# Reading the interface between a minibinder and an ApaG domain

How does a small protein grip a surface of β-strands and loops, where exposed backbone, hydrophobic side chains and charges lie close together? Polar groups that give up water need new partners, while nonpolar groups need a matching shape. Our target, an ApaG domain from an unclassified Verrucomicrobiota bacterium, poses this problem to a 75-residue minibinder.

Target sequence: MPQKPQLLPGFTATLDRLVYDPERGAHLEKPHLFIYFITIHNKSDQALTVKGRKWVVREANGEVMILEGEGVVGSFPHLKPGEKFSYNSCHTTHGAAIAEGSYLGLTDLGEAVIAPIHSFELVPE

Starting binder: MKRELFNKAKKGTKAVVFVDGIKYQFKLSDAPLYRDPDEGMPYIKRSEFERLLKAGLLVKAKNVQDLPVVELEED

Predicted structure:
């Protein structure tokens, strides 16, 4: 039975750092490269496993890219209460954009939970 | 120097490293990576990068969306 994920107080994700790196983006079709560093926090009283992530990247020109995948960096972190998982990845864009992301989790009791990250701007400078 | 093992990563999971202006992707299962948990970006040693290059296990990346970025570290 598909479950609609629910917010779980204390299961959150934060953007720790965003780096614009046009040299690393050079010669790509989308040349504006942004390296993002995110920490997924479990400050709840429930153990949970991070099962996936979803990104929506909305360009100022109206283009929308949707990315979904299982796990995070190929992993399924199991986070006991108080634990966290940090990682980096990147987005590329044609121009200015807004990134919206969320992480899907499953508690040890089988409840589907979601941790949205506060949206952030991808601005070439 | 601390080693971070990605040996539990889903098979086929890739990362990207930028060397001399070239973007190379490779499977996480093909090389050991290192990272302190609180420092963020993992790294591959130059000797391992050179081994992957010689073995034909690096692919020039056309699309790096949502790939972890890895630094190249001197031995």
């Amino acid at each position: 039975m598909p479950q609609k994920p629910q917010l779980l107080p204390g299961f959150t994700a934060t953007l720790d750092r965003l780096v614009y790196d046009p040299e690393r983006g050079a010669h790509l079709e989308k040349p504006h490269l942004f390296i993002y560093f995110i920490t997924i926090h479990n400050k709840s009283d429930q153990a949970l496993t991070v099962k996936g992530r979803k990104w929506v990247v909305r360009e100022a020109n109206g283009e929308v890219m949707i990315l979904e995948g299982e796990g995070v960096v190929g992993s399924f972190p199991h986070l006991k209460p108080g634990e966290k998982f940090s990682y980096n990845s990147c987005h590329t864009t044609h121009g200015a954009a807004i990134a919206e992301g969320s992480y899907l989790g499953l508690t040890d009791l089988g409840e589907a939970v979601i941790a949205p990250i506060h949206s952030f701007e991808l601005v070439p400078e | 120097m601390k080693r971070e093992l990605f040996n539990k990563a889903k098979k086929g999971t890739k990362a990207v490293v930028f060397v001399d202006g070239i973007k190379y992707q490779f499977k996480l299962s093909d090389a050991p990576l290192y990272r302190d948990p609180d420092e963020g970006m993992p790294y591959i040693k130059r000797s391992e990068f050179e081994r992957l290059l010689k073995a034909g296990l690096l692919v020039k990346a056309k699309n790096v969306q949502d790939l972890p970025v890895v630094e190249l570290e001197e031995d």

Each mutant is built on the working design, the best so far, and compared with it. All structures and outcomes here are model predictions, untested by experiment.

## 1. Arg35→Tyr

The Arg35→Tyr mutant is predicted to keep the binding strength of the working design. Arginine, on a binder strand, hydrogen-bonds to the backbone of target Ser86, whereas tyrosine only grazes target Phe85 and Ser86. That bond appears dispensable, but with nothing gained, arginine stays.

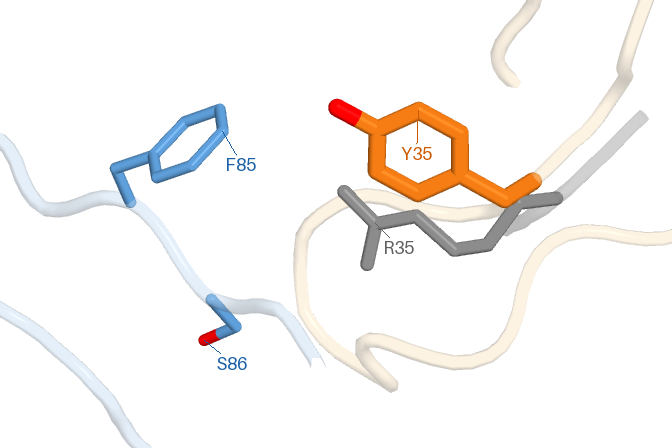
Arg35→Tyr beside target Phe85 and Ser86, with the old side chain gray, the new one orange and target residues blue. Each close-up shows one of several predicted models, with close polar atoms joined by dashes; the discussion ignores those that don't recur across predictions.

## 2. Thr13→Phe and Glu71→Asp

With Thr13→Phe and Glu71→Asp built in, the target is expected to find the binder an essentially unchanged partner. Loop position 13 still rests against target Gly74, and the shorter acid at strand position 71 still forms a salt bridge with target Arg24. Neither change is kept.

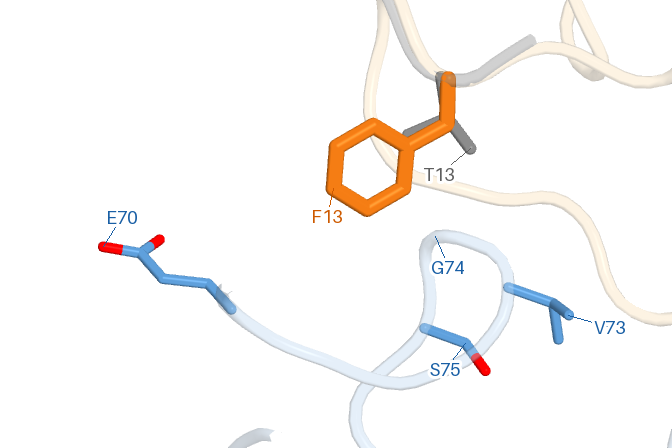
Thr13→Phe near target Glu70, Val73, Gly74 and Ser75.

## 3. Asp66→Val

The prediction for Asp66→Val is a large setback. This loop aspartate forms a salt bridge with target Arg53 and hydrogen bonds with target Tyr36 and Ser89. Valine's side chain can do neither, a plausible cause, although the mutant cannot be placed reliably on the target. Aspartate stays.

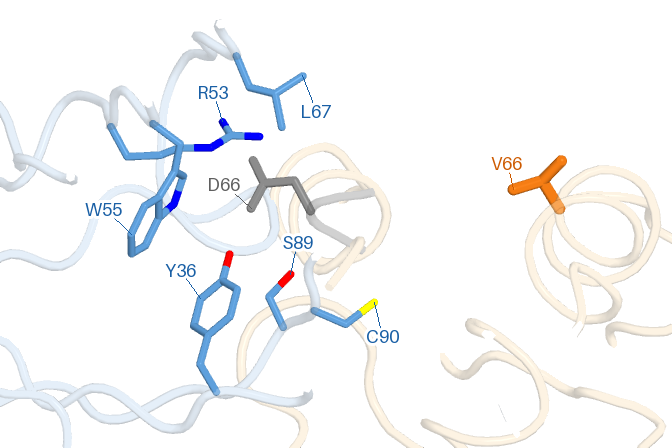
Asp66→Val laid onto the earlier design's pose, near target Tyr36, Arg53 and Ser89.

## 4. Gln65→Met and Glu71→Arg

Set against the working design, Gln65→Met with Glu71→Arg shows inferior predicted binding and is dropped. Methionine cannot reproduce the loop glutamine's hydrogen bonds to target His91 and Thr92, and arginine would bring positive charge toward target Arg24. Either could matter, but no trustworthy bound structure emerges.

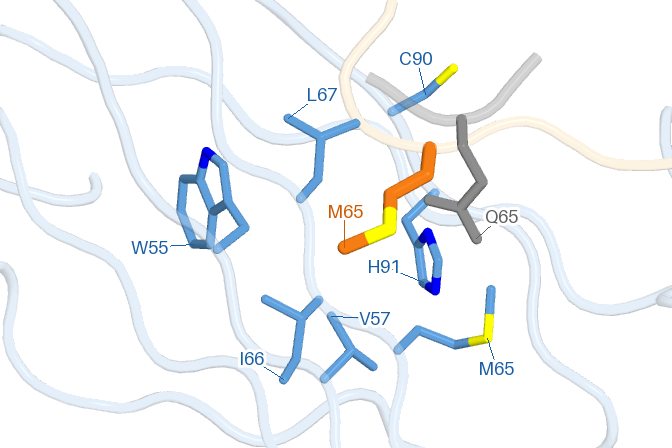
Gln65→Met near target Met65, Leu67, Cys90 and His91.

## 5. Leu67→Ile

The computed binding outcome for Leu67→Ile is a wash, so leucine remains. Both residues hydrogen-bond to target Ser89 and Cys90 through the binder's loop backbone. When the main chain makes the contacts, rearranging the side chain may matter little.

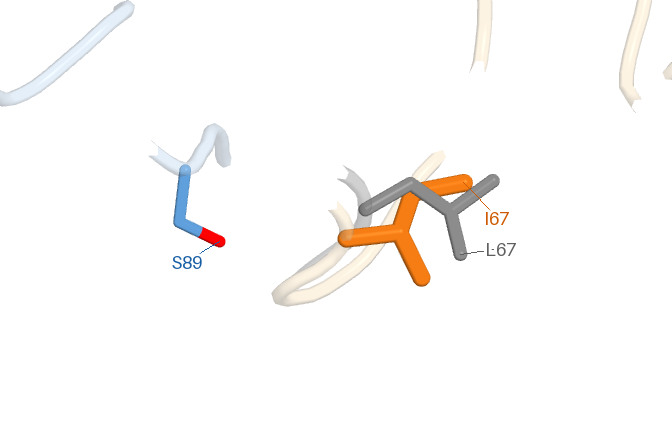
Leu67→Ile beside target Ser89.

## 6. Thr13→Phe

On its own, Thr13→Phe leaves the modelled interaction about as strong as before. The ring adds target Val73 to threonine's contact with Gly74. Binder Phe6 also reaches Val73, while binder Phe18 leaves target Leu33. New contacts need not mean improvement, and threonine stays.

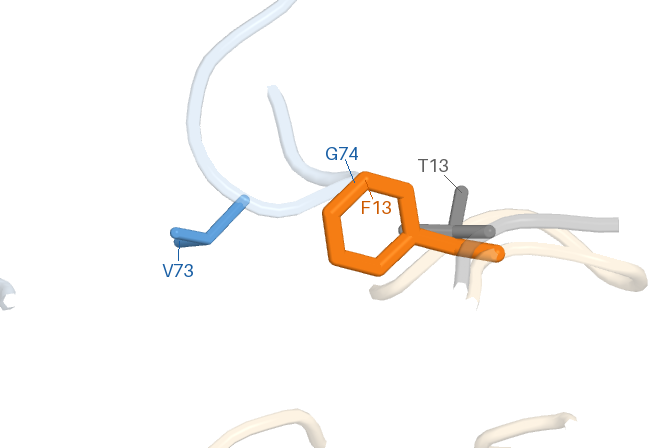
Thr13→Phe beside target Val73 and Gly74.

## 7. Pro42→Phe and Gln65→Arg

Introduce Pro42→Phe and Gln65→Arg, and the target is predicted to find a far tighter partner. Both enter the working design.

Proline, on a binder strand, scarcely reaches target Asn88. Phenylalanine lies against target Val73 and Tyr87, and binder Phe6 now meets target Val73 and Ser75. Arginine keeps contact with target Met65 but gives up glutamine's hydrogen bonds. Burial of hydrophobic surface is an attractive explanation, though this pair alone cannot assign the credit.

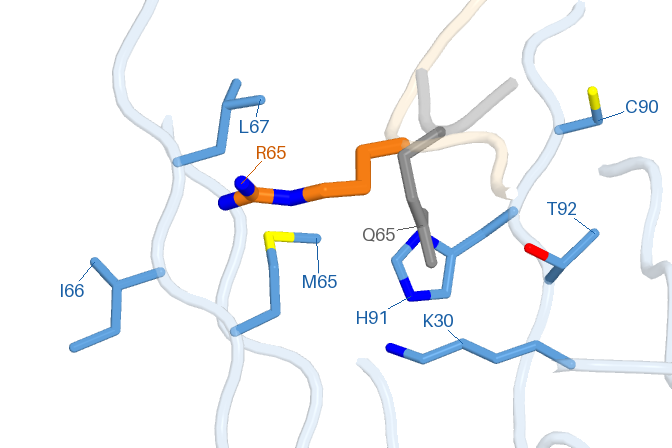
Gln65→Arg near target Met65, His91 and Thr92.

## 8. Asn63→Glu and Leu67→Ile

Asn63→Glu with Leu67→Ile amounts to a neutral change in predicted binding. Loop position 63 remains at the fringe, near target Lys30 and Thr92, and isoleucine preserves the backbone bonds to target Ser89 and Cys90. Neither is adopted.

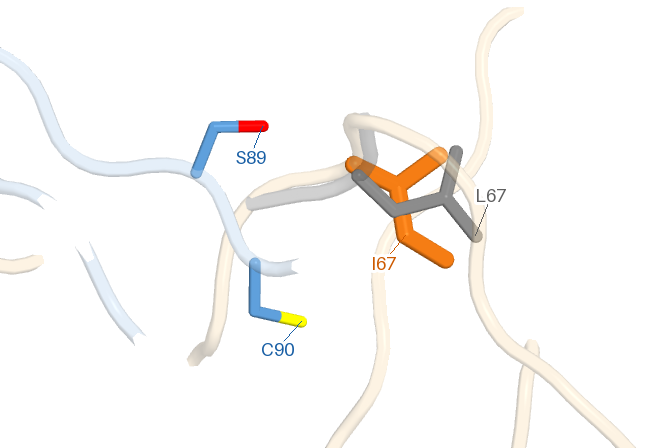
Leu67→Ile beside target Ser89 and Cys90.

## 9. Phe18→Glu and Gly40→Ser

The mutant carrying Phe18→Glu and Gly40→Ser is indistinguishable from the working design in computed binding. Both positions lie on strands. Glutamate gives up the ring's contacts with target Arg24 and Leu33 and approaches the like-charged target Asp21; binder Glu71 also loses its salt bridge. Serine retains the backbone bonds to target Asn88 and adds contacts with target Phe37, Ser86 and Tyr87. Gains and losses may cancel, and the pair is left behind.

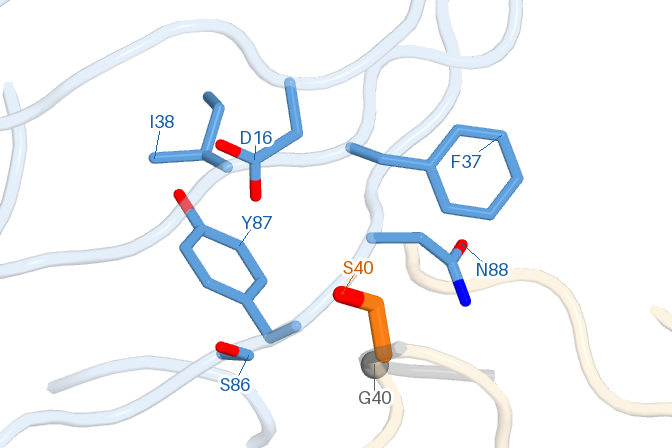
Gly40→Ser near target Phe37, Ser86, Tyr87 and Asn88.

## 10. Pro37→Glu and Leu67→Ile

For Pro37→Glu with Leu67→Ile, predicted binding shows neither gain nor loss. Either residue at loop position 37 merely brushes target Ser86. Isoleucine holds its backbone bond to target Ser89 but here loses the one to Cys90, at no evident cost. The working design stands.

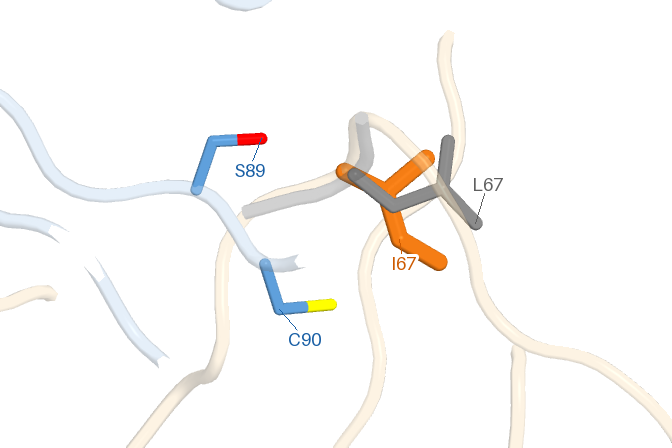
Leu67→Ile with target Ser89 and Cys90.

## 11. Phe18→Ser and Arg65→Trp

The interaction keeps its predicted strength with Phe18→Ser and Arg65→Trp. Serine withdraws from target Arg24 and Leu33, while tryptophan extends arginine's contact with target Met65 to target Leu67 and His91. Binder Glu71 again loses its salt bridge, suggesting that this pairing is not essential. Neither change is retained.

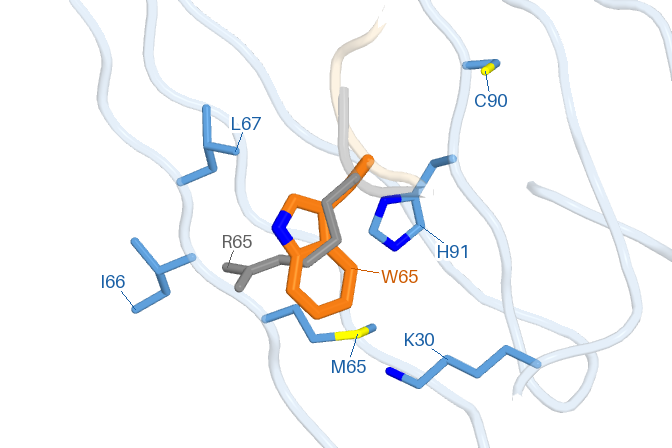
Arg65→Trp near target Met65, Leu67 and His91.

## 12. Arg65→Gln

With Arg65→Gln, the target is expected to find the binder a tighter partner, and this reversion is kept. Glutamine still touches target Met65 and recovers its hydrogen bonds to target His91 and Thr92. Its neutral amide, both donor and acceptor, seems to suit this site better than arginine does.

The working design now differs from the start only by Pro42→Phe, which isolates that change as beneficial.

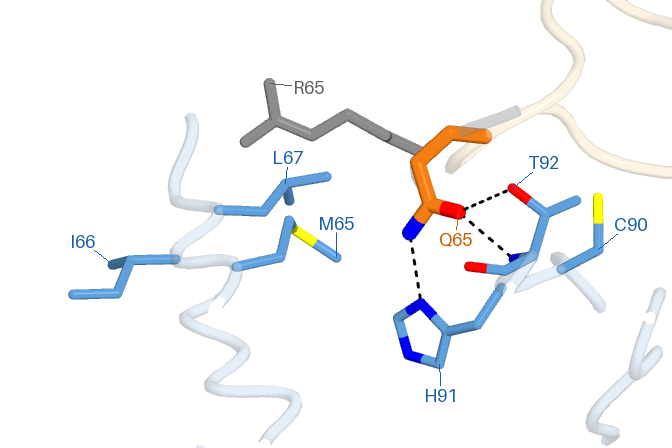
Arg65→Gln near target Met65, His91 and Thr92.

## 13. Lys8→Tyr and Val69→Lys

Together, Lys8→Tyr and Val69→Lys are a large predicted setback and are rejected. Of these loop residues, Lys8 only skims target Gly74 and Ser75, whereas Val69 sits against target Ile35. A charge beside that hydrophobic side chain could be costly, but the mutant's placement is uncertain and tyrosine may contribute.

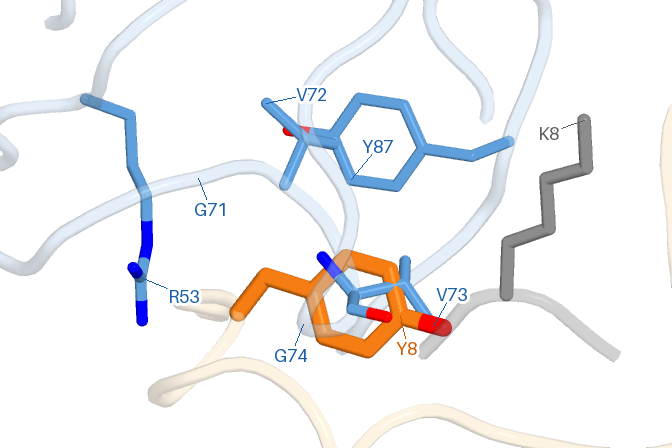
Lys8→Tyr laid onto the earlier design's pose, near target Arg53, Val73, Gly74 and Tyr87.

## 14. Glu39→Pro and Glu71→Tyr

Compared with the working design, Glu39→Pro with Glu71→Tyr has far inferior modelled binding and is discarded. Tyrosine forfeits the salt bridge to target Arg24, and binder Asp66 loses a hydrogen bond to target Ser89. Loop position 39 stays peripheral, near target Phe37 and Ser86. Since the bridge has vanished before without penalty, the contacts do not fully explain the drop; proline may strain the backbone.

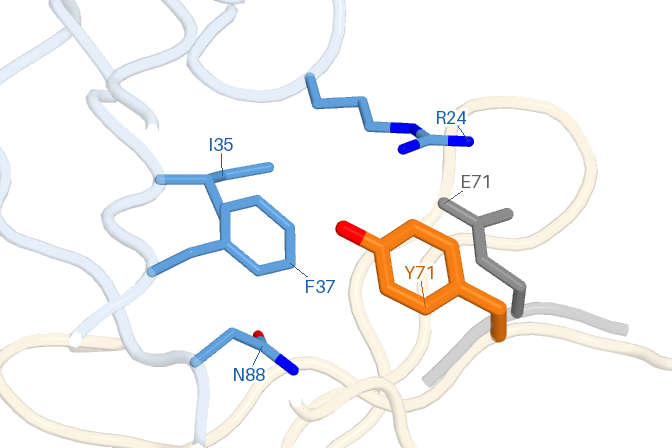
Glu71→Tyr near target Arg24, Ile35, Phe37 and Asn88.

## 15. Asp66→Leu

The predicted binding outcome for Asp66→Leu is a loss. Leucine preserves the backbone bonds and the contact with target Leu67, but lacks the salt bridge to target Arg53 and the side-chain hydrogen bond to target Ser89. Alongside the valine result, this suggests that nonpolar bulk cannot replace the carboxylate. Aspartate remains.

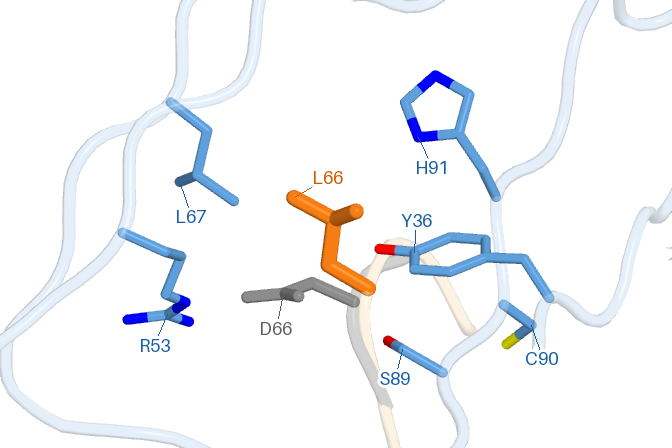
Asp66→Leu near target Arg53, Leu67, Ser89 and Cys90.

## 16. Lys23→Phe and Val64→His

With Lys23→Phe and Val64→His, the computed interaction loses strength, so neither is kept. The strand lysine hydrogen-bonds to the backbone of target Arg24 and Ala26; phenylalanine instead leans on target Leu33. In the loop, histidine trades valine's contact with target Cys90 for target Leu28. Either rearrangement could be responsible.

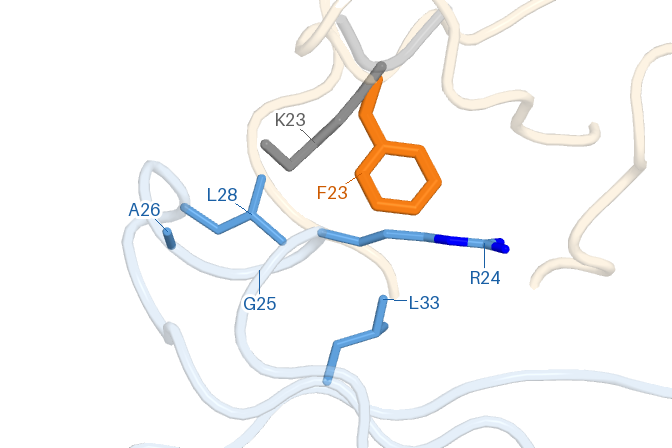
Lys23→Phe near target Arg24, Ala26, Leu28 and Leu33.

## 17. Lys11→Asp and Lys23→Val

Given Lys11→Asp and Lys23→Val, the binder is predicted to be much the same partner, and the pair is not adopted. Loop position 11 makes no lasting target contact in either form. Valine still touches target Leu28 but lacks lysine's hydrogen bonds, so their absence alone probably does not explain the previous loss.

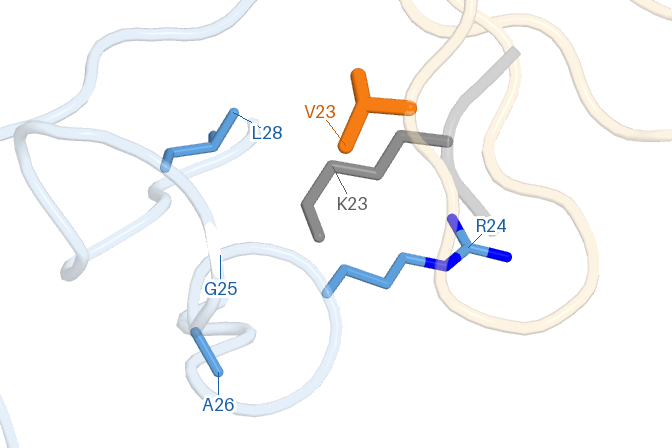
Lys23→Val near target Arg24, Gly25, Ala26 and Leu28.

## 18. Phe6→Val and Phe42→Met

The computed verdict on Phe6→Val with Phe42→Met is a setback. Valine loses the ring's contacts with target Val73, Ser75 and Phe85. Methionine leaves target Val73 and Tyr87 and only grazes Asn88. Both replacements are hydrophobic, so size and shape probably matter at these strand positions, though their shares are unresolved. Both rings stay.

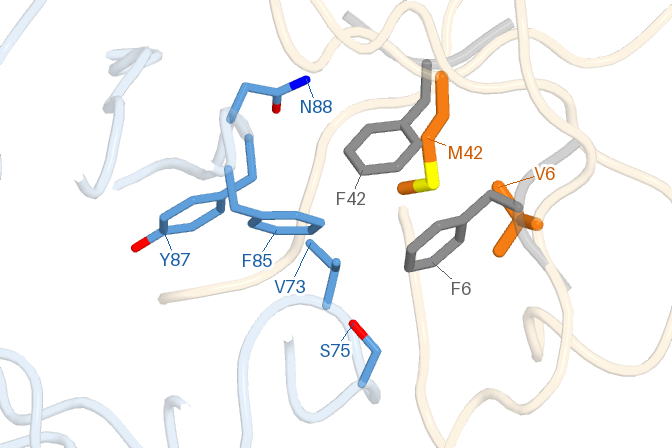
Phe42→Met and Phe6→Val near target Val73, Ser75, Phe85 and Tyr87.

## 19. Lys8→Asn and Met41→Gln

Against the working design, Lys8→Asn with Met41→Gln shows superior predicted binding, and both are carried forward. Position 8 still hardly reaches target Gly74, and strand position 41 still rests on target Phe37. Elsewhere, binder Thr13 meets target Val73 and binder Val69 meets target Cys90, while binder Gly40 loses a hydrogen bond to target Asn88. These small shifts do not clearly explain the gain or single out either change.

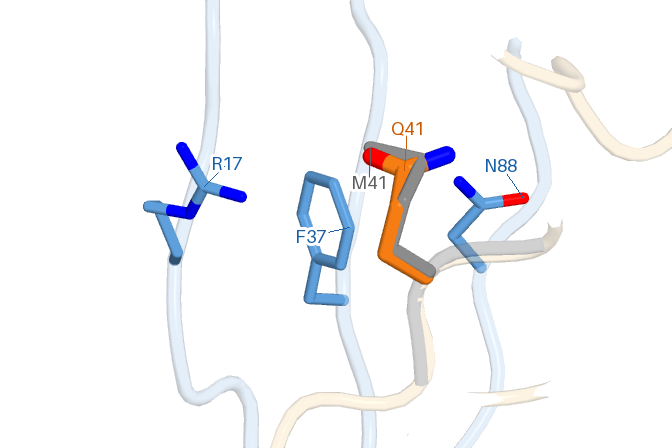
Met41→Gln near target Arg17, Phe37 and Asn88.

## What this target asks of a binder

The best design overall carries Lys8→Asn, Met41→Gln and Pro42→Phe, and is predicted to bind far better than the start.

Final binder: MKRELFNNAKKGTKAVVFVDGIKYQFKLSDAPLYRDPDEGQFYIKRSEFERLLKAGLLVKAKNVQDLPVVELEED

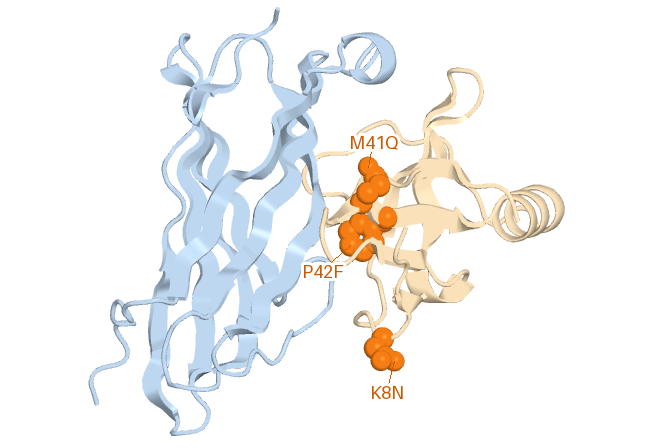
The final complex, with the target pale blue, the binder pale orange and side chains that differ from the start as orange spheres.

The predictions favor aromatic rings at binder positions 42 and 6, covering target Val73, Phe85 and Tyr87, with the clearest evidence for Phe42. They also favor a polar binder loop: a carboxylate at 66 facing target Arg53, and a glutamine amide at 65 facing target His91 and Thr92. Binder positions 40, 66, 67 and 69 add backbone hydrogen bonds along target Asn88 to Cys90. Binder Asn8 and Gln41 are favored as a pair.

Binder positions 13, 35 and 67 tolerate the replacements tried, as do 11, 18, 37 and 63 within paired changes. The predictions argue against nonpolar residues at 66 and against removing both rings. They also disfavor Tyr8 with Lys69, Pro39 with Tyr71, Met65 with Arg71, and Phe23 with His64 in the binder, although these warnings apply to the pairs and not to either member alone.